Client: How does a small binder grip a surface that mixes charged side chains, exposed backbone and a tryptophan, when water competes for every polar group? My target is a glycoside hydrolase family 19 catalytic domain-containing protein from Flavobacterium.

Target sequence: MINRKFFFDQARITLFGGGFNAKQVNGLTTILEEWDKNYSHNDDRWLAYMLGTAHHETGRTMQPIEEWGKGKGRPYASRLKMSKDKNKKNIPYTDTTEVFYGRGFVQLTWYENYDKAGKKLNQDFLHNAAGVMEINNATKIMFYGMTEGWFTGAKLSNYFNSTTGDWKNARKIINGLDKWDLIKDHALKYYAALSHTV

Starting minibinder, 88 residues: MTKKEIYKKMVEAARELAKVIAEKKDPDALEQFEKQYKEALGDDGSVETLTFAFEKLMDAAKDLGISVEEYKDIRKEFNDLLKEYKAQ

Backbone model:
């Protein structure tokens, strides 16, 4: 079990400039609760890295956010599914009027990912894309996406296990290596804040 | 200027960019900005969050095809204020 008092005391100083607002506490608490409930027997470095990732991707707000411009100019805002063959055009969809631009802690994007998230959470995100912004949904999507490799195929267990601790290449779970050192720095500070249990 | 005065000017520059986006391409952009970053726009806001928000607004302006001429002065103002803020 995570020591919540120690976690917040440490994170407040090292990661949040000496204080929290209510939304930051809510976001952190929701993530810690999902971990304790469904992931507590896994490597604590997974939690640390997910916290560091959410920290970076939300600009420290620790709340689900929406992509600005609703993805305008990008294929996923033109009602296109992603082609799995990089040499082929993206495929239109007509079964919903929703567009699947970036939302949540980790910017869930594309029809296929919203459909997968919906099936995983037993909710119809294809006809209610905004539903992924509900904080419990956003939290579960981050956990599933990063543990099951939804975004790039790479997953937490590839980088943090009994033989490996690869804080740099874990960035590949979400993206290439952009900002890997900043996210590693945040994740290591979160890992230190997780060092005490009850 | 104090850090608080510099910060308030940075907030206004970010609002100006959101307004340009709203006027040119995305009518909801200003309301979305105000709602999503309410805490960063207030007296106790974080420069880290505000800078993140500004960078995302610039990314959105580019993706929407808004000419750099529409926001380059706002971008320069924000960046100059950020340098001054960090120098305090």
């Amino acid at each position: 079990m995570i020591n919540r008092k120690f976690f917040f005391d440490q994170a407040r100083i090292t990661l949040f400039g000496g204080g929290f607002n209510a939304k930051q506490v809510n976001g952190l608490t929701t993530i810690l609760e999902e971990w304790d409930k469904n992931y507590s027997h896994n490597d604590d470095r997974w939690l640390a890295y997910m916290l560091g990732t959410a920290h970076h991707e939300t600009g420290r707000t620790m709340q689900p956010i929406e992509e600005w411009g609703k993805g305008k100019g990008r294929p996923y805002a033109s009602r296109l599914k992603m082609s799995k063959d990089k040499n082929k055009k993206n495929i239109p969809y007509t079964d919903t009027t929703e567009v699947f631009y970036g939302r949540g802690f980790v910017q869930l994007t594309w029809y296929e990912n919203y459909d997968k998230a919906g099936k995983k959470l037993n909710q119809d995100f294809l006809h209610n894309a905004a539903g992924v912004m509900e904080i419990n949904n956003a939290t579960k999507i981050m956990f599933y996406g990063m543990t099951e490799g939804w975004f790039t195929g790479a997953k937490l267990s590839n980088y943090f296990n009994s033989t490996t601790g690869d804080w740099k290449n874990a960035r590949k779970i979400i993206n290439g290596l952009d900002k890997w050192d900043l996210i590693k720095d945040h994740a290591l500070k979160y890992y230190a804040a997780l060092s005490h249990t009850v | 200027m104090t850090k608080k005065e510099i910060y308030k000017k940075m907030v206004e520059a970010a609002r100006e960019l959101a307004k340009v986006i709203a006027e040119k391409k995305d009518p909801d952009a200003l309301e979305q900005f105000e709602k999503q970053y309410k805490e960063a726009l207030g007296d106790d806001g974080s420069v880290e969050t505000l800078t993140f928000a500004f960078e995302k607004l610039m990314d959105a302006a580019k993706d929407l095809g808004i000419s750099v001429e529409e926001y380059k002065d706002i971008r320069k103002e924000f960046n100059d204020l950020l340098k001054e803020y960090k120098a305090q």

Consultant: In general, it must cover nonpolar surface while offering partners to the polar groups it buries. Every structure and binding effect we discuss is predicted by a model, and none is an experimental result. Each trial is compared with the running best, initially your starting design.

Client: Take F52H first. Phe52, in the binder's third helix, rests against target Glu57, Thr58, Gly59 and Ile65.

Consultant: The modelled interaction gets weaker. Histidine hydrogen-bonds to the backbone of target Glu57 but no longer reaches Ile65. Elsewhere, a salt bridge to target Lys179 appears and one to Lys23 disappears. A polar ring probably suits this patch less well.

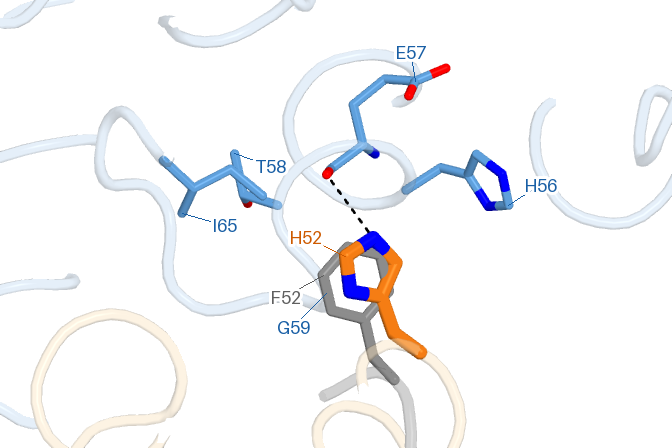
F52H beside target His56, Glu57, Thr58, Gly59 and Ile65, with the old side chain gray, the new one orange and the target's residues blue. These views use one predicted model apiece and draw its polar contacts as dashes; the text goes by what most predictions agree on, which may be fewer bonds.

Client: What about E39D+F52E? That changes the same ring along with binder Glu39, which forms a salt bridge with target Lys23.

Consultant: This weakens the modelled interaction, and the binder cannot be placed reliably. Putting an acid beside target Glu57 may be costly, but neither substitution is tested alone.

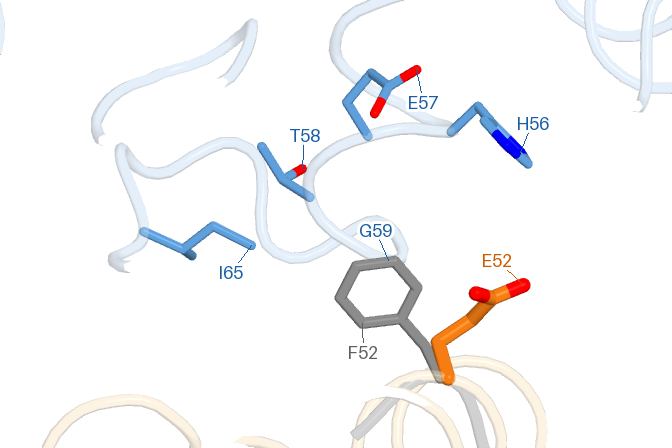
F52E, overlaid on the earlier design's pose, near target Glu57, Thr58, Gly59 and Ile65.

Client: And K25R? Lys25, in the binder's first helix, has no consistent target contact.

Consultant: The modelled interaction is essentially unchanged. Arginine keeps the charge and only grazes target Lys72, so it seems to add little. The starting design remains the running best.

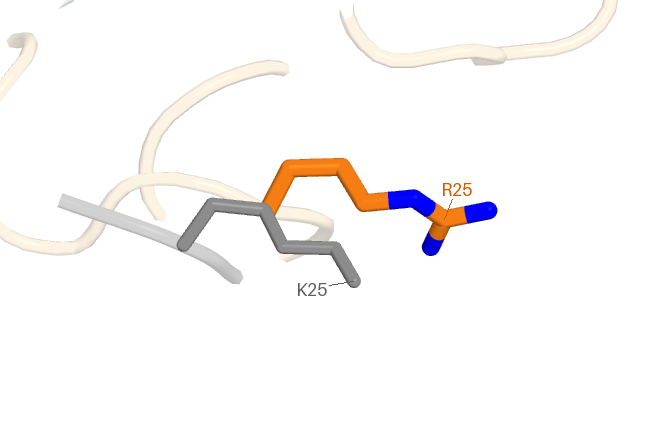
K25R, with no target residue near enough to draw.

Client: What does E48R do? Binder Glu48, in the third helix, hydrogen-bonds to target His55 and lies against Arg60 in a salt bridge.

Consultant: The modelled interaction gets much weaker, with no dependable pose. The likely cause is charge reversal, which would turn attraction to target Arg60 into repulsion.

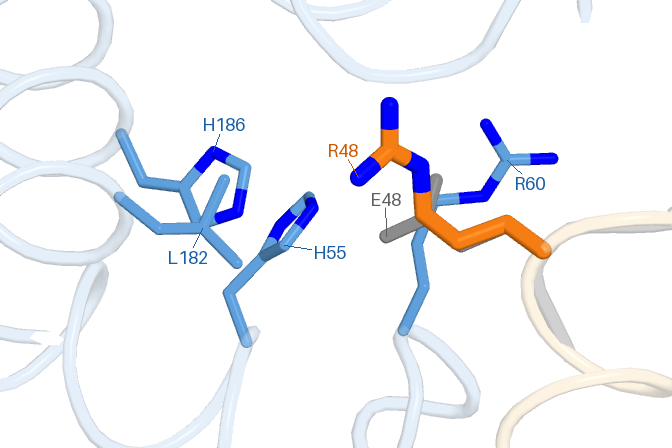
E48R with target His55, Arg60, Leu182 and His186.

Client: In the binder's second helix, Gln36 touches target Ile65 and hydrogen-bonds to the backbone of Glu66. How does Q36E fare?

Consultant: It gives a weaker modelled interaction. The new acid touches target Trp68 but loses both former contacts and sits near Glu66, which probably repels it. A salt bridge to target Lys179 again appears as the one to Lys23 goes.

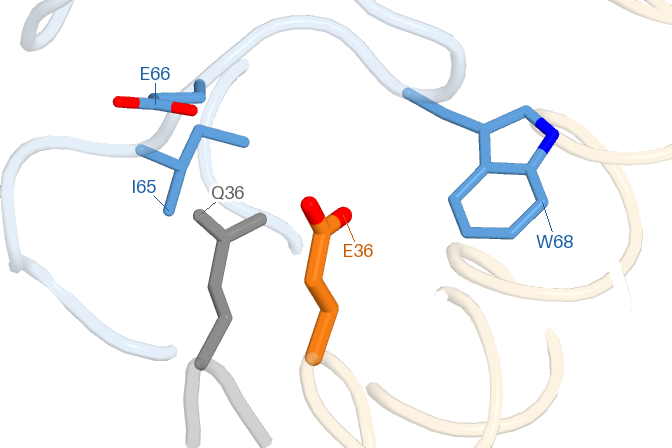
Q36E beside target Ile65, Glu66 and Trp68.

Client: Binder Asp63, in the third helix, pairs with target Arg74 but lies near the like charge of Glu67. What happens with D63S?

Consultant: The modelled interaction stays about level, so serine is not kept. It hydrogen-bonds to the backbone of target Lys72. That bond and the reduced repulsion may offset the lost salt bridge.

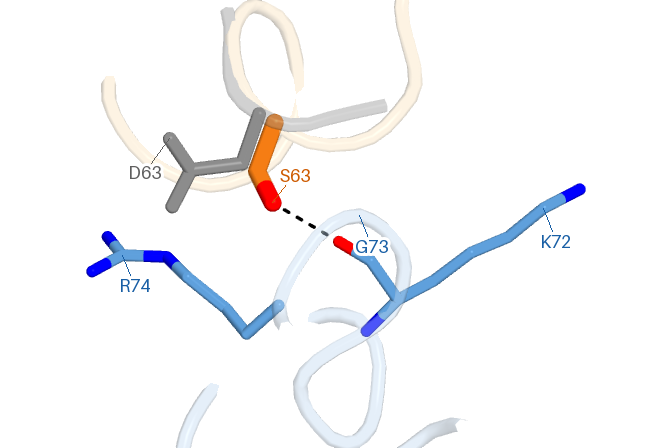
D63S with target Lys72, Gly73 and Arg74.

Client: And E48D+T49A? Binder Glu48 engages target His55 and Arg60, while binder Thr49 hydrogen-bonds to the backbone of target Gly59.

Consultant: Together they make the modelled interaction weaker. The shorter acid touches target Leu182 instead, and alanine meets Gly59 without a hydrogen bond. Some contacts form elsewhere, but binder Phe52 loses target Thr58 and Ile65. The original polar pair may help position the helix, though their roles cannot be separated here.

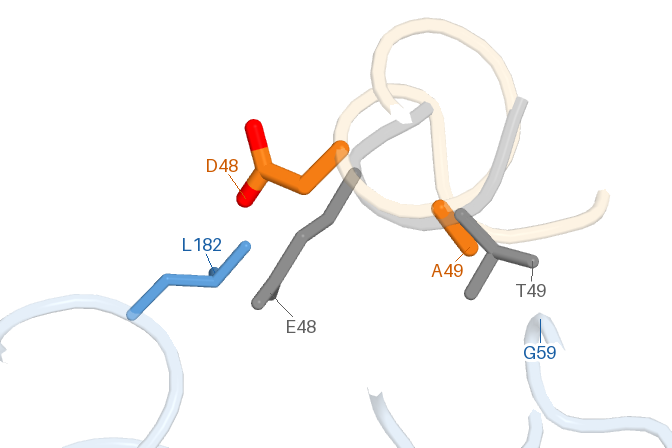
E48D+T49A, with the old binder overlaid on the new pose, near target Gly59 and Leu182.

Client: How about Q32I+D63E? Binder Gln32, in the second helix, hydrogen-bonds to target Glu66 and touches Trp68, while binder Asp63 pairs with target Arg74.

Consultant: The modelled interaction weakens. Isoleucine still touches Trp68 and glutamate still pairs with Arg74, but the bond to Glu66 is gone, as are binder Glu39's contacts with target Lys23. Those losses may explain it, without singling out either substitution.

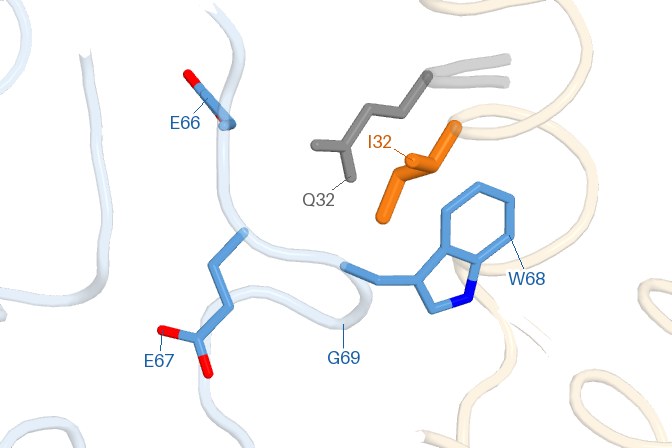
Q32I beside target Glu66, Glu67, Trp68 and Gly69.

Client: What about D63Y, replacing that same acid near target Glu67 and Arg74?

Consultant: The modelled interaction gets stronger, and this becomes the running best. Tyrosine lies against target Gly73 and Arg74 and hydrogen-bonds to Gly73's backbone. Serine also removes the charge, without benefit, so the new contacts probably make the difference.

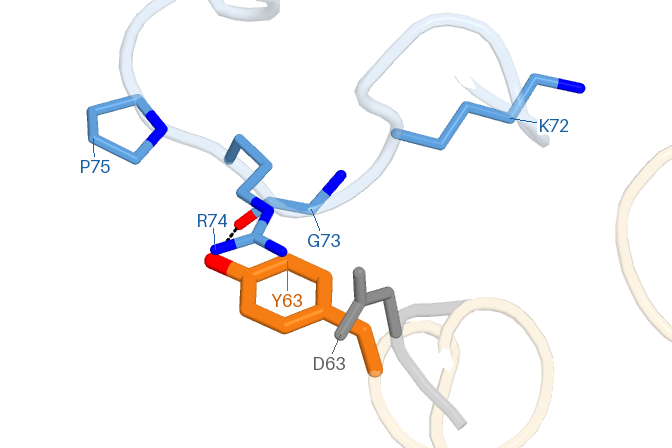
D63Y with target Lys72, Gly73, Arg74 and Pro75.

Client: On that design, what does P27E+T49D do? Pro27, in a binder loop, brushes target Lys72, and binder Thr49 bonds to target Gly59's backbone.

Consultant: The modelled interaction becomes far weaker. The new glutamate finds no steady partner. The aspartate hydrogen-bonds to target His55 and His186, while binder Glu48 loses its bond to His55 and its salt bridge to target Arg60. The adjacent acids may compete for one site, although replacing proline could also matter.

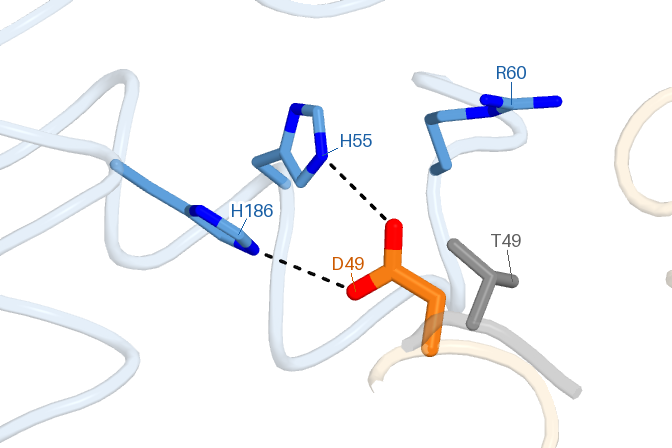
T49D, with the old binder overlaid on the new pose, near target His55, Arg60 and His186.

Client: And F33I+Q36R? In the binder's second helix, Phe33 rests on target Trp68, while the glutamine contacts target Ile65 and Glu66.

Consultant: The result is a much weaker modelled interaction, with no trustworthy pose to inspect. Losing an aromatic partner for Trp68, adding a long charged side chain, or both could be responsible.

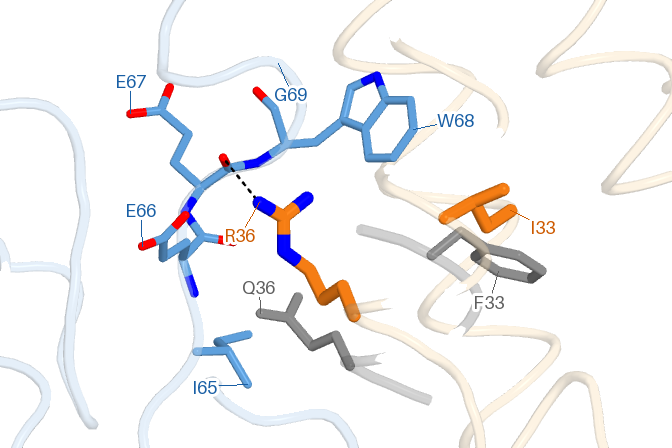
F33I+Q36R near target Ile65, Glu66, Glu67, Trp68 and Gly69.

Client: In the running best, Lys56 on the binder's third helix lies against target Trp68. What comes of K56F?

Consultant: The modelled interaction weakens sharply, and the binder's placement becomes uncertain. A rigid ring may fit poorly where a flexible chain lies, but there are no reliable contacts to confirm that.

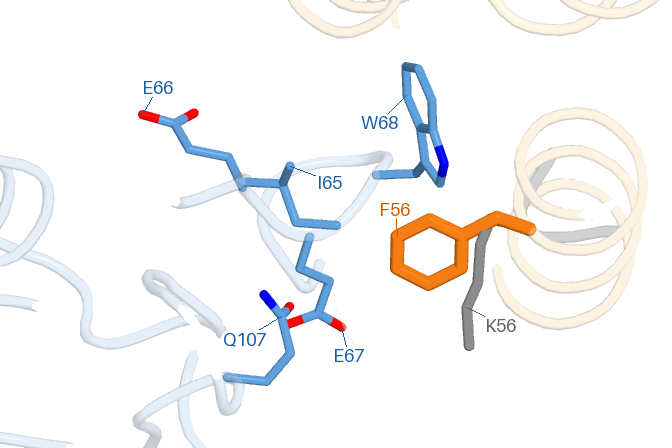
K56F with target Ile65, Glu66, Glu67, Trp68 and Gln107.

Client: What about Q36F, replacing the binder glutamine that meets target Ile65 and the backbone of Glu66?

Consultant: The modelled interaction gets much stronger, and Q36F joins D63Y in the running best. The ring spans target Thr61 and Trp68. Binder Ala53 now meets Trp68 too, while binder Tyr37 leaves it. Covering this surface apparently outweighs losing the backbone bond, the salt bridge to target Lys23 and the packing against Gly73.

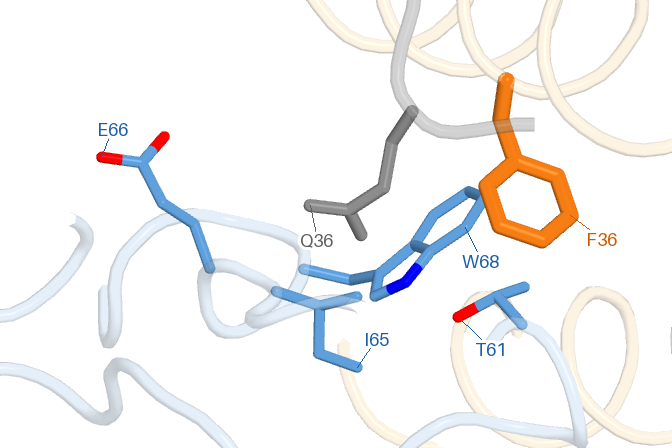
Q36F beside target Thr61, Ile65, Glu66 and Trp68.

Client: And A40Y+Y63N? Ala40, in the binder's second helix, only just reaches target Thr61, and binder Tyr63 now rests on target Arg74.

Consultant: The pair strengthens the modelled interaction, and both enter the running best. Binder Tyr40 covers target Lys23, Thr61 and Gln63, and binder Glu39 regains its salt bridge to Lys23. The asparagine keeps contact with target Arg74. The broader coverage is a plausible reason, but neither substitution can take the credit alone.

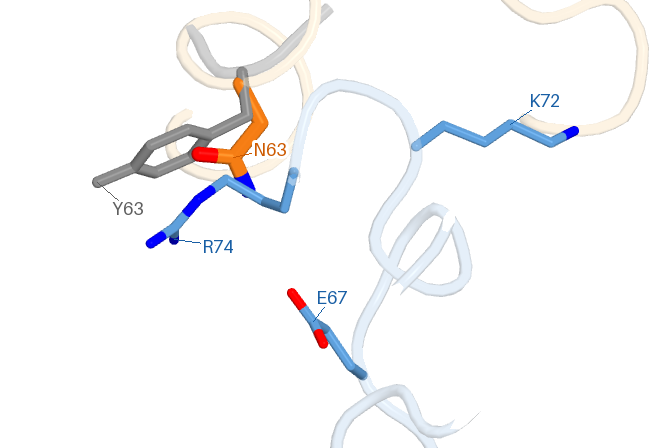
Y63N with target Glu67, Lys72 and Arg74.

Client: How does K56W fare? That binder lysine still lies along target Trp68.

Consultant: The modelled interaction gets weaker. Yet the new tryptophan touches target Ile65, Glu66, Glu67, Trp68 and Gln107, so the contacts alone do not explain it. Both aromatic replacements remove a flexible, positive side chain near target acids, which may be their shared cost.

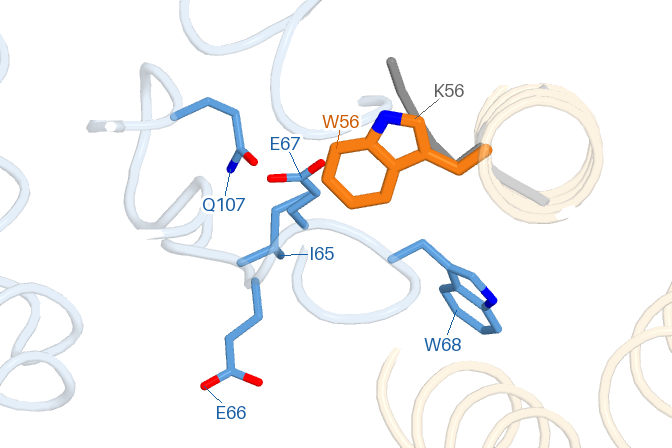
K56W among target Ile65, Glu66, Glu67, Trp68 and Gln107.

Client: And F52V? Binder Phe52 still covers target Glu57, Thr58, Gly59 and Ile65.

Consultant: Here the modelled interaction comes out weaker. Valine reaches only Gly59, and binder Phe36 loses target Thr61. Along with the histidine and glutamate variants, this suggests that the position needs both size and nonpolar character.

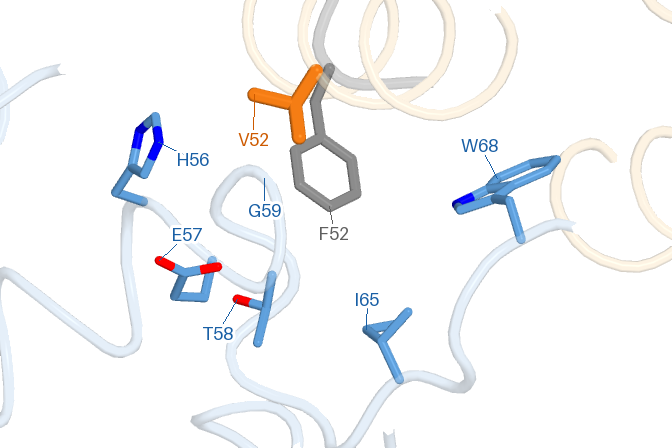
F52V near target Glu57, Thr58, Gly59, Ile65 and Trp68.

Client: Which design is best overall?

Consultant: The one carrying Q36F+A40Y+D63N relative to the start. Its modelled interaction is much stronger than the starting design's, and its interface is predicted with confidence.

Its sequence: MTKKEIYKKMVEAARELAKVIAEKKDPDALEQFEKFYKEYLGDDGSVETLTFAFEKLMDAAKNLGISVEEYKDIRKEFNDLLKEYKAQ

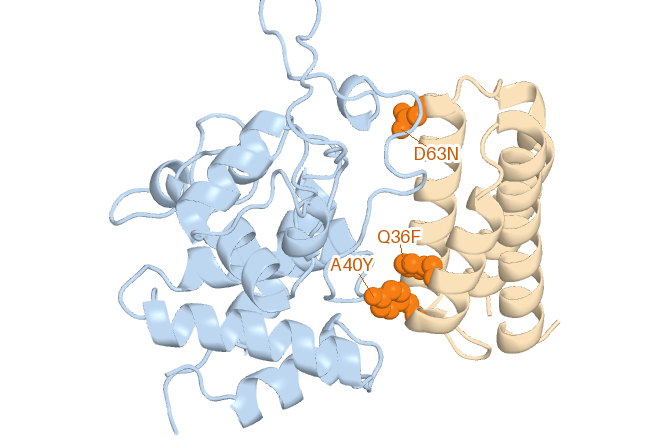
The whole final complex, with the target pale blue, the binder pale orange and side chains that differ from the start as orange spheres.

Client: So what does this target want from a binder?

Consultant: The predictions favor a largely nonpolar cradle around target Trp68, built from binder Phe33, Phe36, Ala53, Leu57 and Ala60 and edged by Gln32 and Lys56. They also favor a large nonpolar ring at binder position 52, spanning target Glu57 to Gly59 and Ile65. Binder Tyr40 extends the covered surface, though its support comes only in combination with Asn63.

Among polar contacts, they favor keeping binder Glu48 against target His55 and Arg60, and binder Thr49 on target Gly59's backbone. Binder position 63, beside target Arg74, is more tolerant and needs no salt bridge.

On the binder, they argue against a positive charge at 48, a small or polar residue at 52, an acid at 36, an aromatic ring at 56 and, less certainly, an acid at 49. Extra contacts alone do not ensure stronger predicted binding, because each side chain must also suit the chemistry around it.